A shallow protein surface that mixes greasy and polar groups poses a chemical problem: a binder must cover the hydrocarbon without stranding polar atoms away from water. The site here, on a SLAP domain-containing protein from Savagea, set tryptophans and aliphatic side chains beside glutamines, threonines and aspartates. The binder was a nanobody, numbered sequentially along its chain rather than by an antibody scheme. Every structure and outcome below was computed, with no measurement behind it.

Target sequence: MQIQFHPTWERQLSKSDLDIWKQTYETSTSKTNERFSPILPVRKKDGGIAVHTFIQNASDHILRIEAPKMNYETNNTLIATAQFPYTLEIPANSVMPWTFVFSKTMLRNDEHLHGQLHWTNC

Starting nanobody: QVQLVETGGGLVQAGGSLRLSCATSGFTIDTYLLGWYRQAPGKERELVASIFILNVTKYADSVKGRFTISRDNAKNTISLEMNSLKPDDTAVYYCNIKDLFILKLNNWGQGTQVTVSS

Folding the sequences together gives this model.
Amino acid sequence: MQIQFHPTWERQLSKSDLDIWKQTYETSTSKTNERFSPILPVRKKDGGIAVHTFIQNASDHILRIEAPKMNYETNNTLIATAQFPYTLEIPANSVMPWTFVFSKTMLRNDEHLHGQLHWTNC
Amino acid sequence: QVQLVETGGGLVQAGGSLRLSCATSGFTIDTYLLGWYRQAPGKERELVASIFILNVTKYADSVKGRFTISRDNAKNTISLEMNSLKPDDTAVYYCNIKDLFILKLNNWGQGTQVTVSS
């Protein structure tokens, strides 16, 4: 699978930064068919959570994620939920780095930082 | 508000070793691109080593096998172990933190001098 970037990221990242992303993906020893992996959460200053990940598309078709409802949860606890107003298109056999930003108002539990992403409602 | 402080520089004989440290404050370092750069007099600043998510590292060809970058997320520190030092390694060394996800953070330390005598 190849790493691909959202057009906004391609406009803002230098060639060197894009190469660092490519090297990071290519040298990873753990590749899975999970849709969202790895999960790299950061607590924001305002109390929200930014969840950095790779969106993985191992299929032979474009993956279209339209206005996704994203749940961020750990085991039996929902940490955050939101519907995002954008569309993401991940080419066939590709991965795309992305960040799901959950504002403080999107949190359902503020005791946990680490969880998993699930895409619902398409 | 974000501060980077380098320590560990100094004068060393060729073939010697030094360990540079960069203390960070005001944020966690887990998901940033962390780097050491150097600048010799009259030359442009160059990348020496970087470490990113999943512990993926990059080294300048001139330091491969001699230098090792590492991070300690619990202590918020970035380190550069420098072995088999050469006079050509003489420079001011800077640590750098950059956000490759949202491109809003790109911060530098003030630098620490490394001098390698022959």

The start served as the first working design. Substitutions always refer to the binder, and the residues they contact belong to the target.

The first variant changed phenylalanine 52 to tyrosine in CDR2 and phenylalanine 101 to tyrosine in CDR3. Phe52 had rested on the target's helical Ile20, Trp21 and Thr24, and Phe101 on Trp9, Trp21 and His52. Predicted binding went down, and no reliable pose emerged. Either added hydroxyl may have been costly to bury.

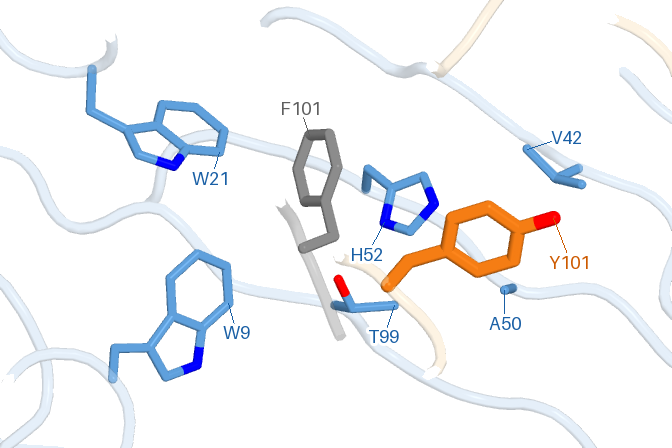
Phenylalanine 101 to tyrosine, overlaid on the earlier pose near target Trp9, Trp21 and His52, with the old side chain gray, the new one orange and target residues blue. In every panel, a dashed line is a polar contact in that particular model; the text goes by what most predictions agree on, which may be fewer bonds.

Next came phenylalanine 52 to valine and valine 56 to alanine, two CDR2 residues that shared the target's Thr24. Relative to the working design, the pair was predicted to disfavor complex formation strongly. The binder could not be placed with confidence, perhaps because both substitutions removed carbon from the helix face.

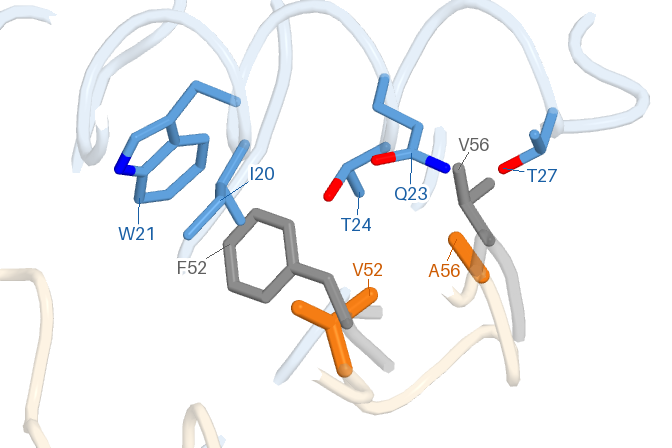
Phenylalanine 52 to valine and valine 56 to alanine, beside target Ile20, Trp21 and Thr24.

Another variant combined lysine 58 to leucine with leucine 103 to phenylalanine. Lys58 in CDR2 had only grazed Gln23, while Leu103 in CDR3 lay against Gln12 and Leu13. The modelled hold on the target tightened, and this became the working design. Phe103 kept both partners and reached Trp9, whereas Leu58 merely brushed Ile20 and Gln23, and the binder's Leu100 lost Ile20. Extra aromatic packing was a plausible cause, though neither substitution was tested alone.

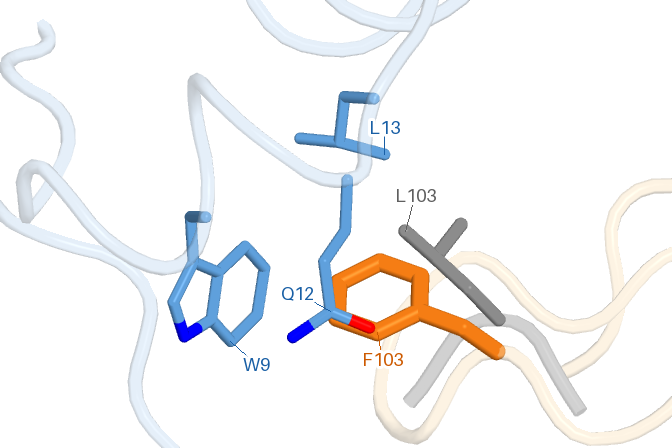
Leucine 103 to phenylalanine, with target Trp9, Gln12 and Leu13.

Phenylalanine 52 to isoleucine was then paired with isoleucine 53 to glutamate. Both original residues had touched Trp21 and Thr24, and Ile53 also met Leu40 on a target strand. The resulting binder was predicted to grip far less firmly and had no dependable pose. Burying a carboxylate among nonpolar groups is expensive, but the missing ring could also have been responsible.

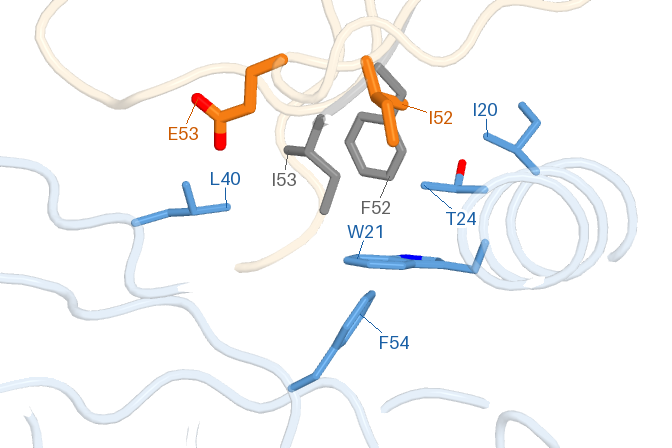
Isoleucine 53 to glutamate and phenylalanine 52 to isoleucine, overlaid on the earlier pose near target Trp21, Thr24 and Leu40.

Phenylalanine 52 to glutamine, made alone, replaced the ring lying across Ile20, Trp21 and Thr24. Computed binding fell steeply, leaving no credible complex. Here the loss could be assigned to one position: a flexible, polar amide was apparently a poor substitute for a flat hydrophobic face.

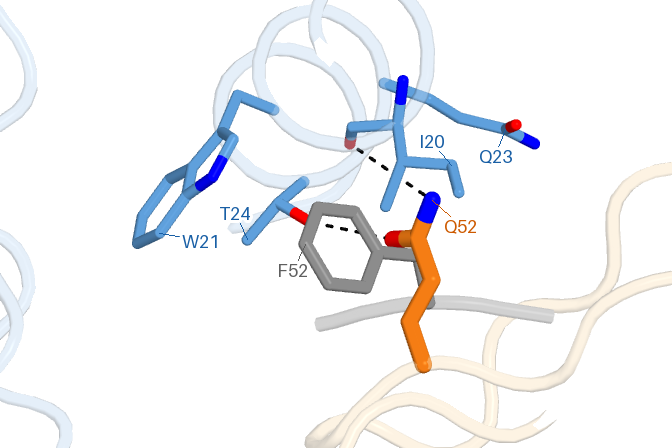
Phenylalanine 52 to glutamine, among target Ile20, Trp21 and Thr24.

The following variant carried leucine 54 to phenylalanine and phenylalanine 101 to tyrosine. Leu54 in CDR2 had contacted the target loop residue Pro38, and Phe101 now sat on Trp21 and His52. Complex formation appeared heavily disfavored in the prediction, and the pose was uncertain. Tyr101 had now featured in two losses, which cast suspicion on its hydroxyl without isolating it.

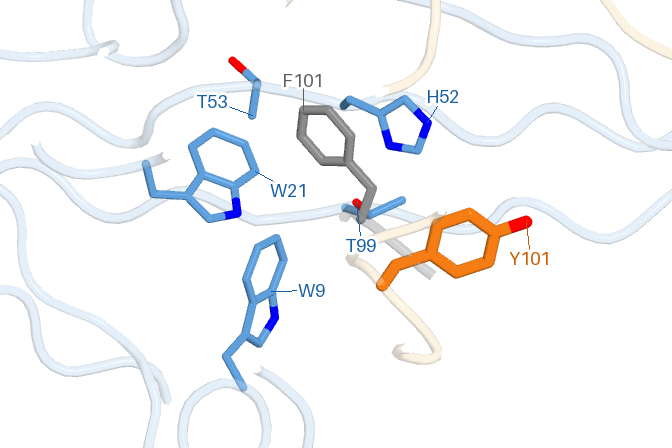
Phenylalanine 101 to tyrosine, overlaid on the earlier pose near target Trp9, Trp21 and His52.

Phenylalanine 52 to tyrosine returned alongside phenylalanine 101 to leucine, altering two rings that both leaned on the target's Trp21. The predicted hold loosened greatly, with no trustworthy placement. Leucine kept position 101 greasy, so either hydrophobicity was insufficient there or Tyr52 did the damage.

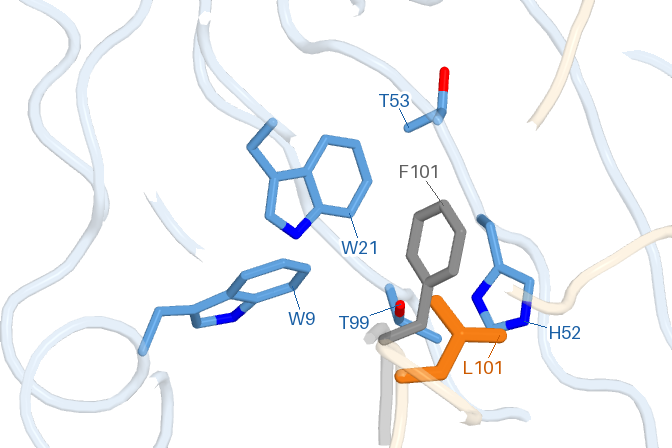
Phenylalanine 101 to leucine, overlaid on the earlier pose near target Trp21 and His52.

Leucine 100 to glycine removed a CDR3 side chain that had lain against Asp17 and Trp21, at a residue that also made a backbone hydrogen bond to Trp21. This binder was expected to grip less firmly than the working design. Gly100 only skimmed Trp9, and the pose shifted: some contacts formed elsewhere, but the binder's Thr31 and Phe101 both left the target's His52. The leucine probably helped seat the whole loop.

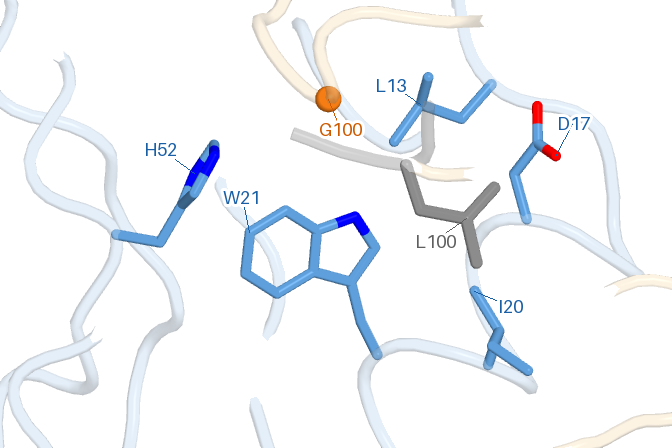
Leucine 100 to glycine, with target Asp17, Ile20 and Trp21.

Isoleucine 53 to asparagine came with phenylalanine 101 to valine. Ile53 had covered Trp21, Thr24 and Leu40, and Phe101 had bridged Trp21 and His52. The direction of predicted binding was sharply downward, and no convincing pose remained. One substitution added polarity and the other removed bulk, so both may have left Trp21 poorly covered.

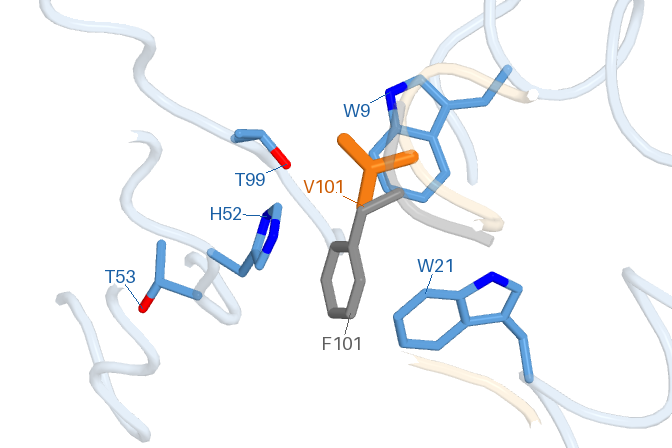
Phenylalanine 101 to valine, overlaid on the earlier pose near target Trp21 and His52.

In CDR3, isoleucine 102 to glycine was combined with phenylalanine 103 to leucine. Ile102 had touched the target's strand residue Thr99, and Phe103 had spanned Trp9, Gln12 and Leu13. The model disfavored this complex relative to the working design. Neither new residue kept a steady contact. Since Leu103 had packed well enough in the start, the glycine may have unsettled this stretch.

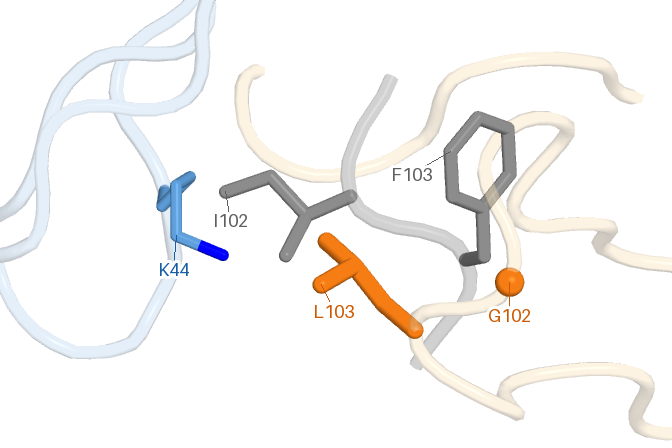
Phenylalanine 103 to leucine and isoleucine 102 to glycine, with the earlier binder overlaid on the new pose and target Lys44 drawn.

Phenylalanine 52 to tyrosine was next joined by leucine 100 to valine, at residues that met Ile20, Trp21 and Thr24, and Asp17 and Trp21, respectively. The computed hold slackened drastically, and the binder found no assured position. Every variant containing Tyr52 had lost ground, although each carried a second substitution that could share the blame.

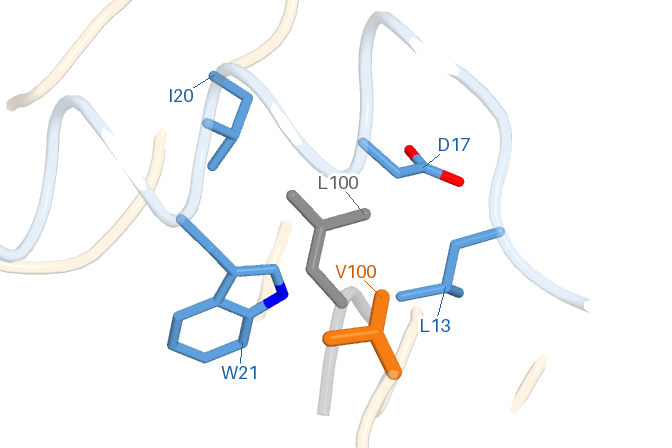
Leucine 100 to valine, beside target Asp17, Ile20 and Trp21.

Leucine 54 to phenylalanine was then tried with phenylalanine 103 to histidine. Leu54 had touched only Pro38, and Phe103 had covered Trp9, Gln12 and Leu13. The pair yielded a binder predicted to grip more firmly, and both were carried forward. The binder's Phe54 reached Thr24 and Ser28 as well as Pro38, while His103 retained Trp9 and Leu13 and hydrogen-bonded to Gln12. Either could have helped. That Phe54 was tolerated here also strengthened the case against Tyr101 in their earlier pairing.

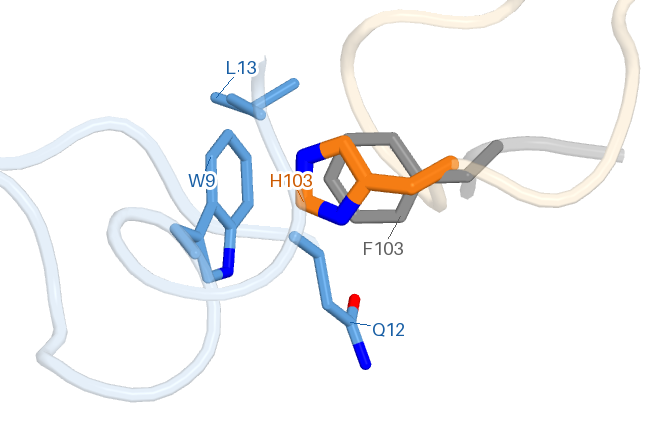
Phenylalanine 103 to histidine, with target Trp9, Gln12 and Leu13.

Phenylalanine 52 to asparagine and leucine 58 to tyrosine followed. Phe52 still lay over Ile20, Trp21 and Thr24, and Leu58 now rested on Gln23. Predicted binding dropped a long way, with no secure pose. Given the glutamine result, another amide at position 52 was the likelier culprit.

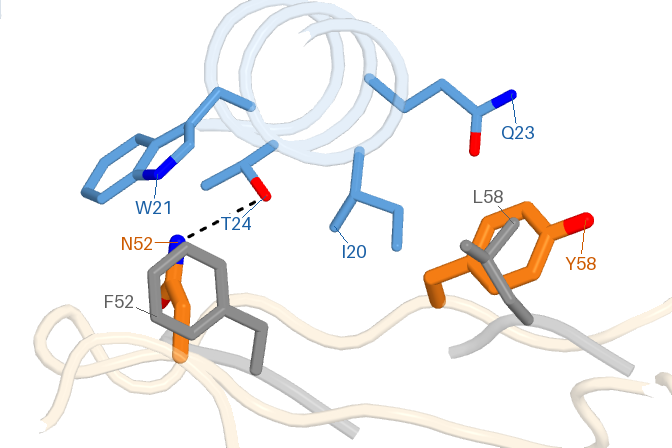
Phenylalanine 52 to asparagine and leucine 58 to tyrosine, near target Ile20, Trp21, Gln23 and Thr24.

Leucine 58 to valine and leucine 100 to valine shortened the side chains against Gln23 and against Asp17 and Trp21, respectively. Together they were predicted to disfavor the complex strongly. Yet Val100 kept both partners and the backbone hydrogen bond, and Val58 still brushed Ile20 and Gln23. The binder's Ile102 lost His52 and its His103 traded packing on Trp9 for Gln12, but the contacts did not readily explain so large a fall.

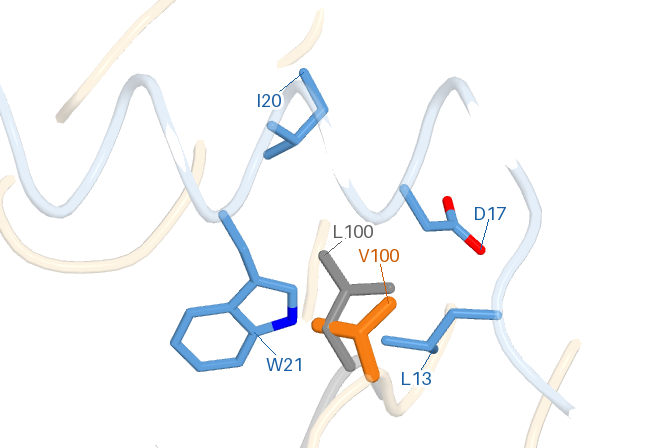
Leucine 100 to valine, with target Leu13, Asp17 and Trp21.

Isoleucine 102 to leucine moved a single methyl branch on a residue lying against the target's His52 and Thr99. The modelled hold tightened, making this the working design. Leu102 had the same partners, and the binder's Phe54 lost Thr24, so the contacts offered no clear explanation. Branching farther from the backbone may simply have fitted the strand surface more comfortably.

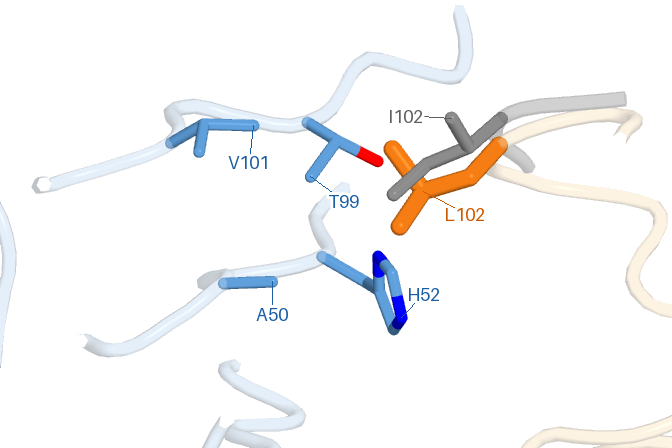
Isoleucine 102 to leucine, beside target His52, Thr99 and Val101.

Valine 56 to threonine and leucine 58 to glutamine put polar groups where the binder had packed against Thr24 and Thr27, and Ile20 and Gln23, respectively. The variant was expected to grip about as firmly, and the working design stayed as it was. Thr56 kept Thr24 and hydrogen-bonded to Thr27, while Gln58 hydrogen-bonded to Gln23. The new bonds probably just repaid the lost packing and displaced water.

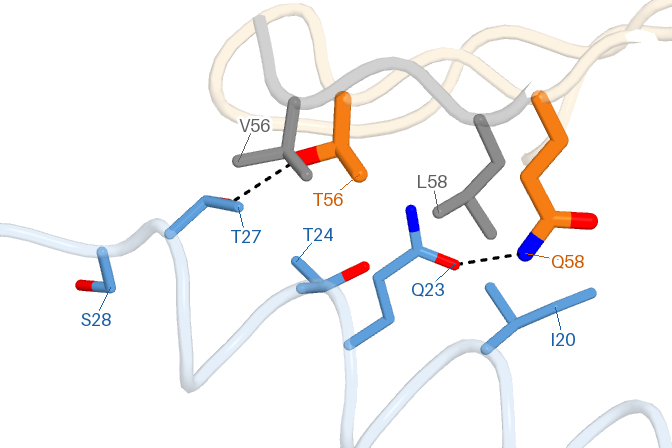
Valine 56 to threonine and leucine 58 to glutamine, with target Gln23, Thr24 and Thr27.

Leucine 34 to glycine was combined with histidine 103 to phenylalanine. Leu34 in CDR1 had no steady target contact, while His103 packed against Trp9, Gln12 and Leu13 and hydrogen-bonded to Gln12. Predicted binding rose, and both substitutions were kept. Phe103 held the same partners without the hydrogen bond, and Gly34 stayed out of contact. Elsewhere the binder gained packing on Ile20, Thr24 and Val101, while its Ile53 lost Trp21 and its Leu100 lost the backbone bond. Better burial at position 103 or an indirect effect of the glycine could account for the gain.

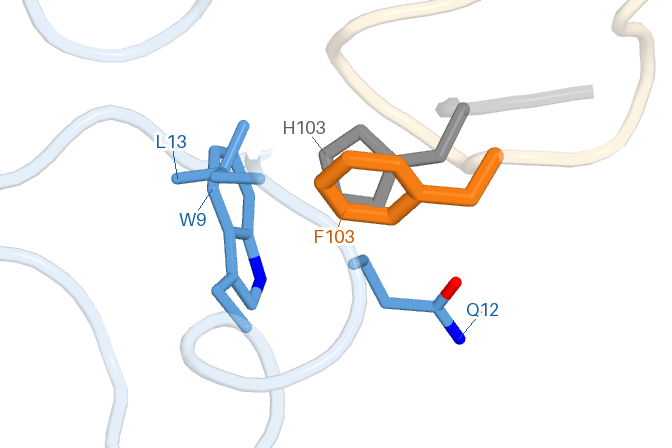
Histidine 103 to phenylalanine, with target Trp9, Gln12 and Leu13.

That variant was the best overall, with a confidently modelled interface and far stronger predicted binding than the start. It carried Gly34, Phe54, Leu58, Leu102 and Phe103.

Final nanobody: QVQLVETGGGLVQAGGSLRLSCATSGFTIDTYLGGWYRQAPGKERELVASIFIFNVTLYADSVKGRFTISRDNAKNTISLEMNSLKPDDTAVYYCNIKDLFLFKLNNWGQGTQVTVSS

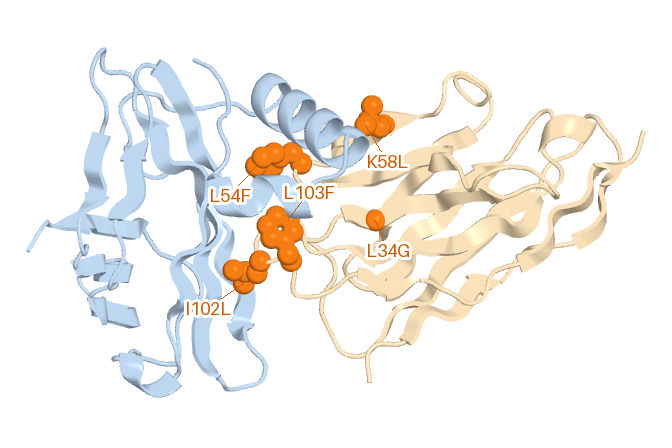
The final complex, with the target pale blue, the binder pale orange and side chains differing from the start as orange spheres.

The predictions favored a hydrophobic cover over and around the target's Trp21, built from the binder's Phe52, Leu100 and Phe101, with Ile53 on Thr24 and Leu40. They also favored leucine at binder position 102 against the target's His52 and Thr99 and, less certainly because those substitutions came in pairs, aromatic rings at 54 near Pro38 and at 103 near Trp9. The salt bridge from the binder's Lys98 to Asp17 was present at both start and finish but went untested. Polar side chains were tolerated at binder positions 56 and 58, where they had partners, without a net gain. What to avoid, by these predictions, was shrinking Leu100, making position 53 polar, or replacing Phe52 or Phe101, even with tyrosine, though only glutamine at 52 and glycine at 100 were shown to be unfavorable on their own.